# Editing a minibinder against a nitrile hydratase accessory protein

The surface covered by this 75-residue minibinder was a helical face of a bacterial nitrile hydratase accessory protein, where leucines and isoleucines lay among polar and charged side chains. All structures and binding changes described here were predicted by computation, and none was observed experimentally.

Target: MSGDHHHNCDCDHDHDDEGQHSHAAAGVENPAVIDMFGLDPSTDQVLLVMQEDRPWDDSDLRLHELQEKFNAYVSFLLDGEMIAEHPELSAKRARIELHCAEMPDERAIELLGIIHDQLALQEIGMEVVVADAGGCGSGCTCHGS

Starting binder: SELVRVRREDLYLLLKLMYLPSEEAEAVLRRIREMGDIEVPKEELREFMRQLRIARKRGDEEAMRRIAEEFLRAR

Here is the predicted structure of the unmutated complex.
């Protein structure tokens, strides 16, 4: 059966195909998307989150993607996008969290340290949050930390 | 308005790694490491970095170097 939308025997597929609206478009590799944002009540800070679920591969591409993603997040915070929709947040400090499924490799850690320091120049906090490496589905051999 | 303290090493690493990676920019970057820390109006720093982000998005290396040189000259 071709990919036409005539009759679907895969209603579950509709939900997944509509996934271009869903989380599948998110992630560090897609700088056009703010993965998650909100107000952290414990700190009264604007919180932005980006997700990196892919294993780290010690490649220059991954470092470039981090740079692009963080640049886009800073632009959202400082170049009018957030304040246009949420003027009440203008006086609040902001923090960006990178949530990783796995510990970043050594080169990524070094770059993240530099990004952390540059964000501090603009009074933006940064943290790296590493989940336990239990994100694999059934049948995986992922015995992370 | 409000002044932000910028450490010279932070500025050097920011520019070298994200905006001015080429060897042609190394002389400008070396000047940064030879300066002391600076205090910059918060809005001026934000505009400087905004202009860098715009130039980087379009791949304009000459513009990024010029933006950095003008920022340094004002110091």
């Amino acid at each position: 059966m071709s990919g036409d939308h005539h009759h679907n025997c895969d209603c579950d597929h509709d939900h997944d195909d509509e996934g271009q609206h869903s989380h599948a478009a998110a992630g560090v590799e897609n700088p056009a998307v703010i993965d998650m944002f909100g107000l952290d009540p414990s700190t009264d800070q604007v919180l932005l989150v980006m997700q990196e679920d892919r294993p780290w591969d010690d490649s220059d591409l991954r470092l470039h993607e981090l740079q692009e993603k963080f640049n886009a997040y800073v632009s959202f915070l400082l170049d009018g996008e957030m304040i246009a929709e949420h003027p009440e947040l203008s006086a609040k400090r902001a923090r960006i969290e990178l949530h990783c499924a796995e510990m970043p490799d050594e080169r990524a850690i070094e770059l993240l340290g530099i990004i952390h320091d540059q964000l501090a120049l603009q009074e933006i906090g940064m943290e790296v949050v590493v989940a336990d490496a239990g994100g694999c589905g059934s049948g995986c051999t992922c015995h992370g930390s | 308005s409000e002044l932000v303290r910028v450490r010279r090493e932070d500025l050097y690493l920011l520019l070298k790694l994200m905006y001015l990676p080429s060897e042609e920019a190394e002389a400008v970057l070396r000047r940064i490491r030879e300066m002391g820390d600076i205090e910059v109006p918060k809005e001026e720093l934000r505009e400087f970095m905004r202009q860098l982000r715009i130039a980087r998005k379009r791949g304009d290396e000459e513009a990024m170097r010029r933006i950095a040189e003008e920022f340094l000259r004002a110091r």

Each variant was compared with the parent, the best design up to that point. Of the residues named here, those numbered below 60 belong to the binder and the rest to the target.

## Arg46Ile and Arg53Leu

In binder helix 3, Arg46 grazed target Gln122, while Arg53 lay against Val74 and formed a salt bridge with Asp79. The doubly edited variant was predicted to bind less tightly than the parent. It could not be placed reliably on the target. Losing the salt bridge may have hurt, although the edits were not separated.

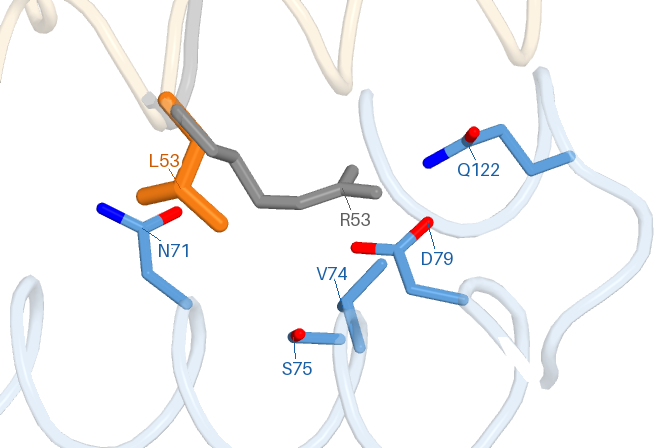
Arg53Leu overlaid on the parent's pose, with the old side chain gray, the new one orange, and target residues including Val74 and Asp79 blue. These views use one predicted model apiece and draw its polar contacts as dashes; the text follows the consensus of the predictions, so the two can differ.

## Arg53Asp

This edit reversed the charge of the same arginine beside target Val74 and Asp79. With aspartate there, predicted affinity fell. No dependable pose emerged, but an acid facing Asp79 would plausibly turn attraction into repulsion.

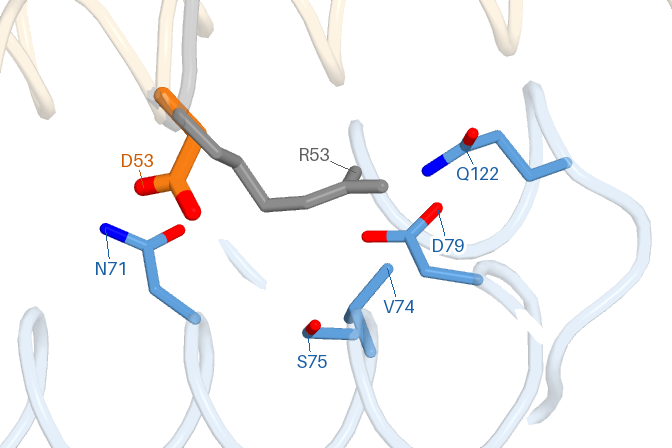
Arg53Asp overlaid on the parent's pose, near target Val74 and Asp79.

## Asp10Tyr

Asp10, in binder helix 1, sat near another negative charge, target Asp117. In the tyrosine variant, computed binding was diminished. Its placement was uncertain, so contacts could not explain why removing an apparent repulsion failed to help.

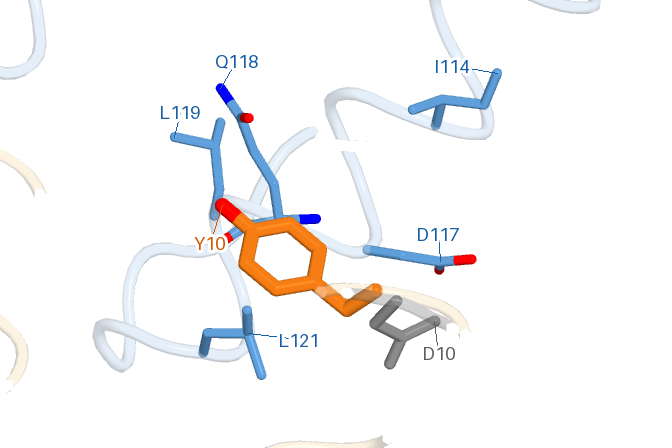
Asp10Tyr overlaid on the parent's pose, near target Ile114 and Asp117.

## Leu17Tyr

Leu17, also in helix 1, made a backbone hydrogen bond with target Gln67. Tyrosine amounted to a predicted upgrade, and this variant became the parent. The new residue only brushed Gln67, leaving the gain without a clear structural explanation.

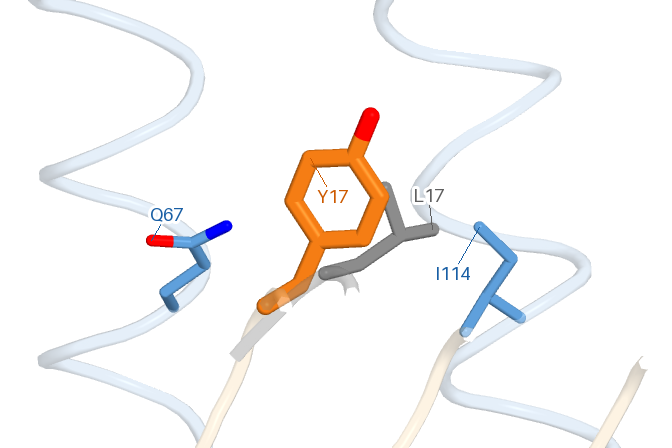
Leu17Tyr beside target Gln67 and Ile114.

## Tyr19Phe

The binder's loop residue Tyr19 had initially hydrogen-bonded to target Asn71, but had no consistent partner in the current parent. With its hydroxyl removed, the modelled variant seemed to bind far more strongly, and the edit was carried forward.

Phe19 made a backbone hydrogen bond with target His64. Elsewhere, binder Pro21 met His64, Tyr17 reached Asp60, and Lys16 approached the similarly charged Arg107. The benefit may therefore have come from a resettling of the whole segment more than from the ring itself.

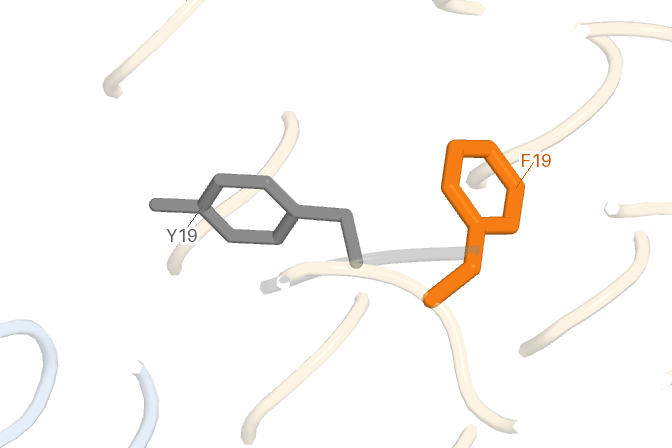
Tyr19Phe with the old binder overlaid on the new pose and no target residue close enough to draw.

## Asp10Tyr and Met18Asn

In helix 1, Asp10 now rested against target Ile114, and Met18 against Asn71. Once both were replaced, the predicted interaction was severely undermined, with no trustworthy pose. Asp10Tyr had already been unfavorable alone in an earlier parent, but the share owed to Met18Asn remained unknown.

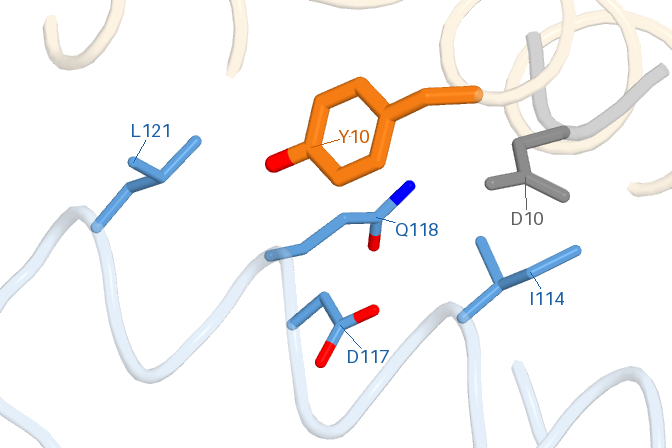
Asp10Tyr beside target Ile114, Asp117, Gln118 and Leu121.

## Leu13Lys and Lys42Arg

Leu13 in helix 1 touched target Glu110 and Ile114, while Lys42 in helix 3 touched Leu121. This variant was computed to bind less tightly than the parent.

Lys13 kept the Ile114 contact and formed a salt bridge with Glu110, Arg42 added a hydrogen bond to the Leu121 backbone, and binder Lys16 paired with Asp60. New polar bonds do not always repay the cost of stripping water from a charge, which may have been the difficulty beside Ile114.

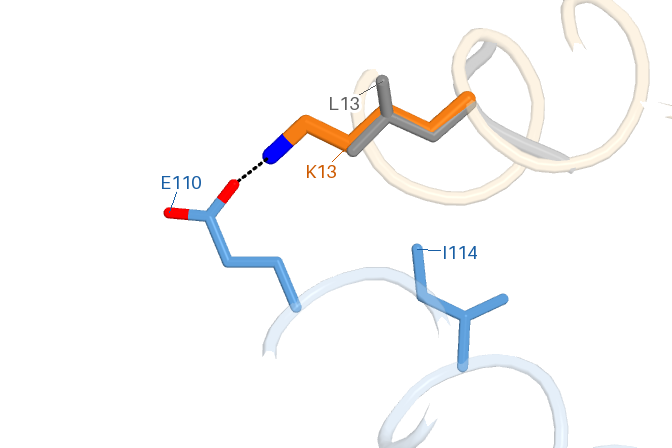
Leu13Lys beside target Glu110 and Ile114.

## Tyr17Arg and Lys42Tyr

By this stage, binder Tyr17 hydrogen-bonded to target Asp60 and Arg107, made a backbone hydrogen bond with His64, and nestled among Asp60, Leu63, His64, Gln67 and Leu111. Lys42 leaned on Leu121. When the binder carried both edits, its expected affinity fell sharply. No reliable placement was found. Arginine may have fitted the ring's niche poorly and repelled Arg107, though Tyr42 could also have contributed.

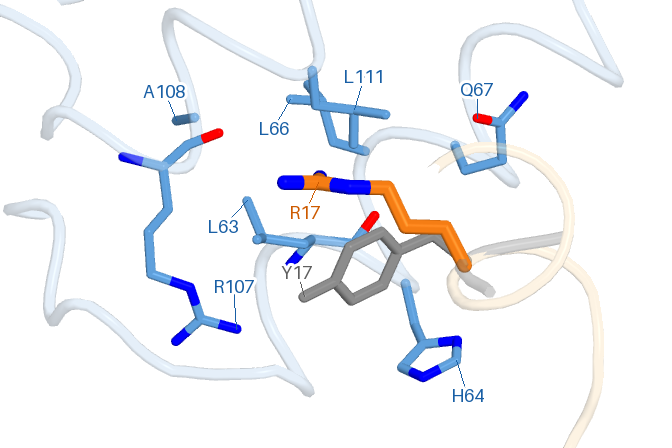
Tyr17Arg overlaid on the parent's pose, among target Leu63, His64, Gln67, Arg107 and Leu111.

## Lys42Phe and Arg46Asn

Along helix 3, Lys42 and Arg46 lay against target Leu121 and Gln122, respectively. With the pair exchanged, predicted binding was diminished. Phe42 still touched Leu121, and Asn46 hydrogen-bonded to Gln122. Binder Val4 gained contact with Leu121 as Leu45 lost it. These exchanges did not clearly account for the decline.

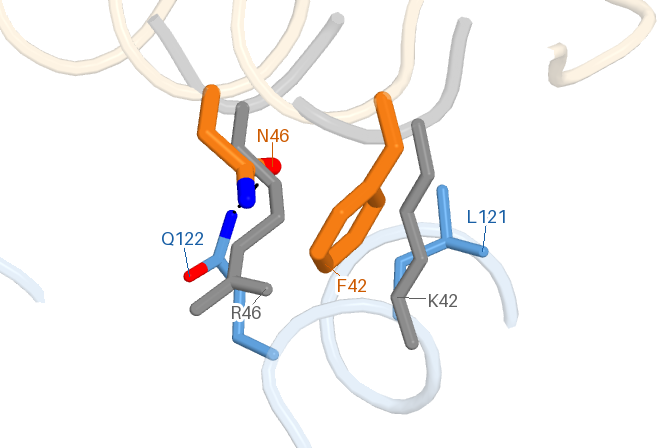
Arg46Asn and Lys42Phe beside target Leu121 and Gln122.

## Tyr17Leu

This edit restored the starting leucine where Tyr17 bridged target Asp60 and Arg107. It proved a large downgrade to computed binding.

Leu17 retained contact with Leu63, Gln67 and Leu111, plus the backbone bond with His64, but could make neither side-chain hydrogen bond. Binder Met18 also lost Asn71, and Phe19 lost its bond with His64. As a lone edit, this suggested that tyrosine both anchored its own position and helped hold its neighbors in place.

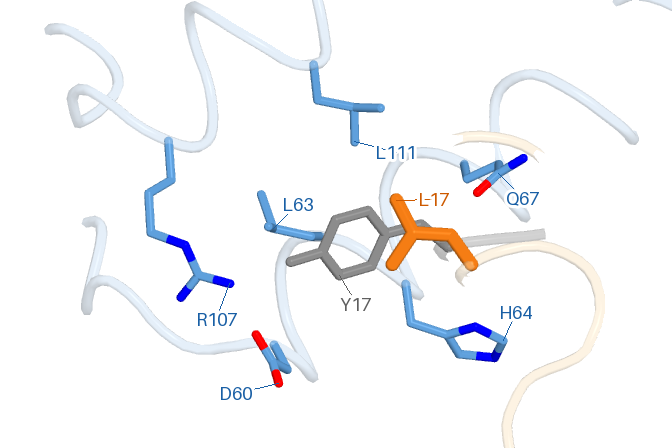
Tyr17Leu among target Asp60, Leu63, His64, Gln67, Arg107 and Leu111.

## Leu13Phe

Binder Leu13 sat against target Glu110 and Ile114. The phenylalanine variant appeared, in the prediction, to bind less strongly than the parent. The ring kept both partners and added Leu111, so lost contacts were no explanation. With lysine also disfavored in a paired edit, leucine's size and shape may simply have suited this spot.

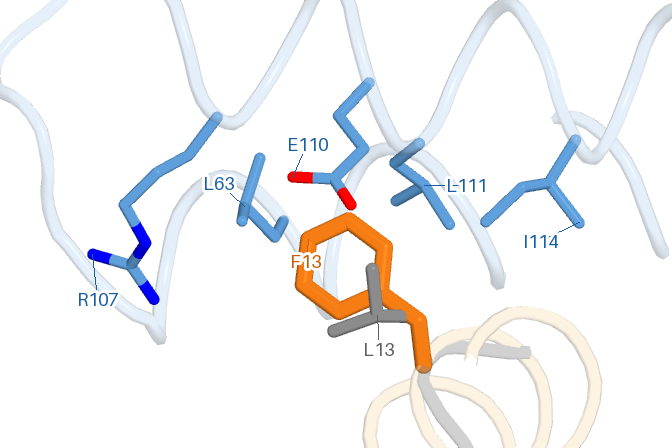
Leu13Phe beside target Glu110, Leu111 and Ile114.

## Leu45Pro and Arg46Ser

In helix 3, Leu45 contacted target Leu121, and Arg46 contacted Gln122. Once these edits were made, the modelled interaction was weakened. Pro45 only skimmed Gln118 and Leu121, while Ser46 hydrogen-bonded to Gln122. Binder Lys42 lost Leu121, and Pro21 lost His64. Proline lacks the backbone hydrogen that helices use for bonding, so it may have distorted this one.

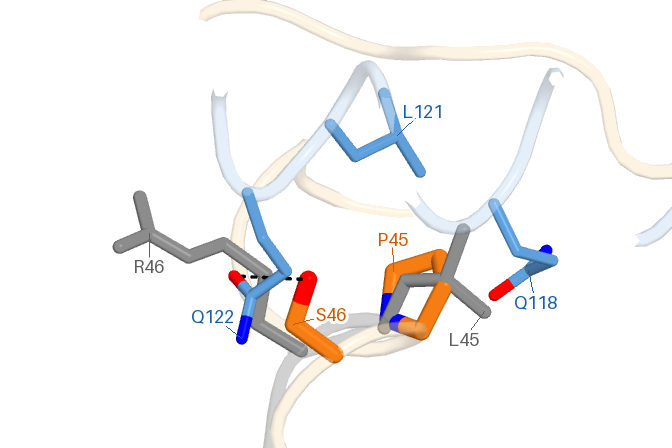
Arg46Ser and Leu45Pro beside target Gln118, Leu121 and Gln122.

## Leu14Tyr and Tyr17Leu

Leu14 in helix 1 rested on target Ile114 and Gln118, while Tyr17 held its network around Asp60 and Arg107. The variant was predicted to bind far less tightly than the parent, and its pose was unresolved. Tyr17Leu alone had caused a large decline, so little could be inferred about Tyr14.

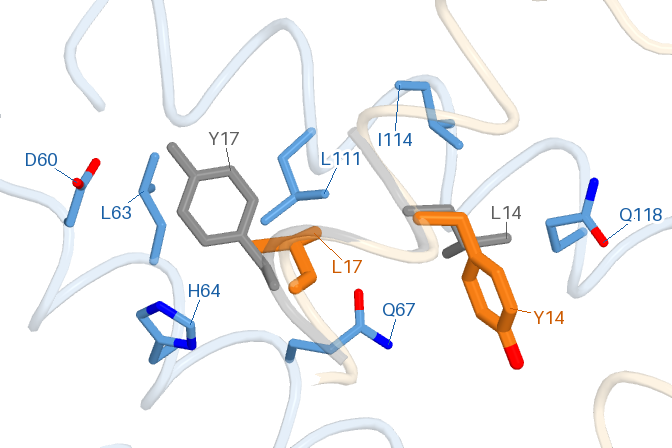
Tyr17Leu and Leu14Tyr overlaid on the parent's pose, near target Asp60, Gln67, Ile114 and Gln118.

## Asp10Pro and Arg53Met

Binder Asp10 touched target Ile114, and Arg53 lay along Asn71 and Val74 while pairing with Asp79. With both replaced, expected affinity dropped steeply. There was no credible pose to inspect, but a proline within helix 1 and the loss of the positive charge were both plausible causes.

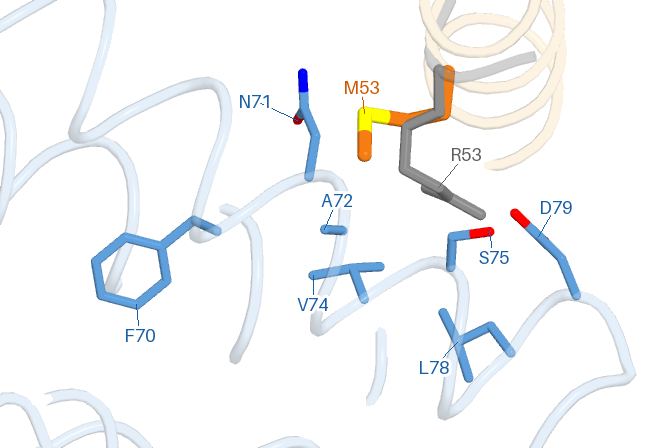
Arg53Met overlaid on the parent's pose, near target Asn71, Val74 and Asp79.

## Arg46Lys and Met49Phe

In helix 3, Arg46 met target Gln122, and Met49 lightly touched Gln118. In this variant, predicted binding was enhanced, and it became the parent.

Lys46 and Phe49 made much the same contacts as their predecessors. Elsewhere, binder Leu14 gained a backbone hydrogen bond with Gln67, and Val4 replaced Leu45 against Leu121. A small shift in seating may have helped, but neither edit could be credited alone.

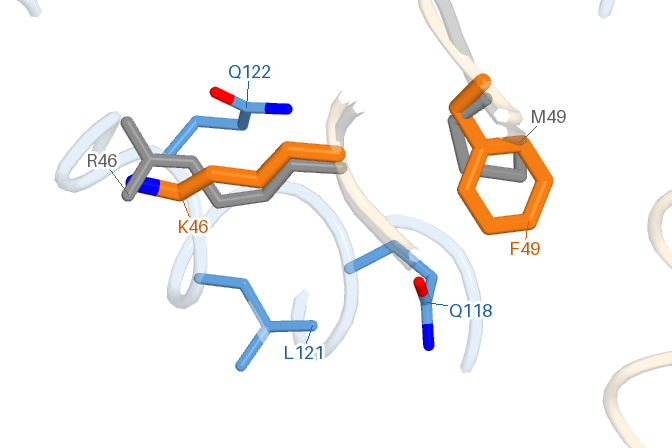
Arg46Lys and Met49Phe beside target Gln118, Leu121 and Gln122.

## Lys42Phe and Lys46Tyr

The binder's two lysines lay against target Leu121 and Gln122, respectively. Exchanging them for aromatic residues was a major downgrade to modelled binding. Both rings kept the same partners, so the contacts left the loss unexplained. Flexible, positive side chains may have better suited this edge of an acidic target.

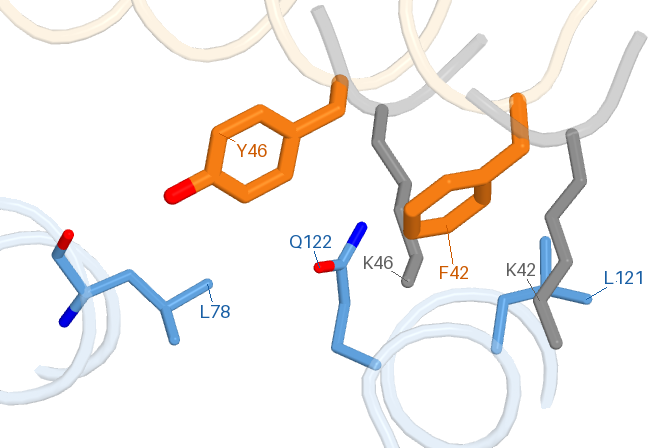
Lys46Tyr and Lys42Phe beside target Leu78, Leu121 and Gln122.

## The final design and what this target wants

The best design carried Leu17Tyr, Tyr19Phe, Arg46Lys and Met49Phe, and was predicted to bind far better than the start.

Final binder: SELVRVRREDLYLLLKYMFLPSEEAEAVLRRIREMGDIEVPKEELKEFFRQLRIARKRGDEEAMRRIAEEFLRAR

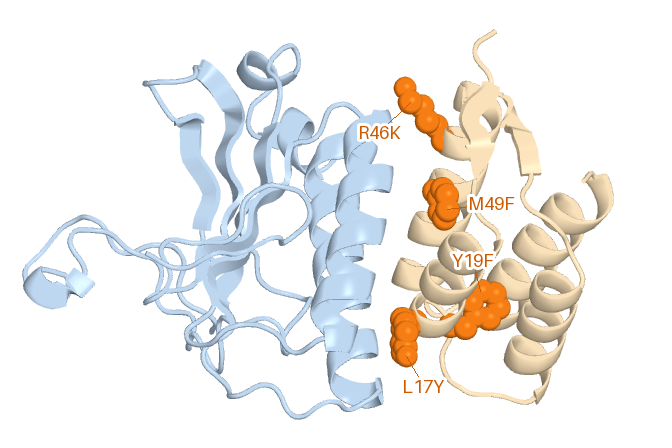
The final complex, with the target pale blue, the binder pale orange, and side chains that differ from the start as orange spheres.

Around binder helix 1, the predictions favored tyrosine at position 17, with its ring among target Leu63, His64, Gln67 and Leu111 and its hydroxyl reaching Asp60 and Arg107. They strongly preferred phenylalanine to tyrosine at loop position 19. Leucines at 13 and 14 covered target Ile114, with firmer evidence for keeping Leu13.

In helix 3, they favored arginine at 53 opposite target Asp79, lysine at 42 against Leu121, and Lys46 together with Phe49. Binder Arg56 and Lys57 formed further salt bridges with target Glu68 and Glu81, though neither was varied.

The predictions argued against replacing Tyr17, removing the positive charge at 53, or placing a bulky ring at 10 or 13. Helical prolines and aromatics at 42 also fared poorly, though only in paired edits. An added contact or hydrogen bond was not, by itself, a dependable sign of better predicted binding.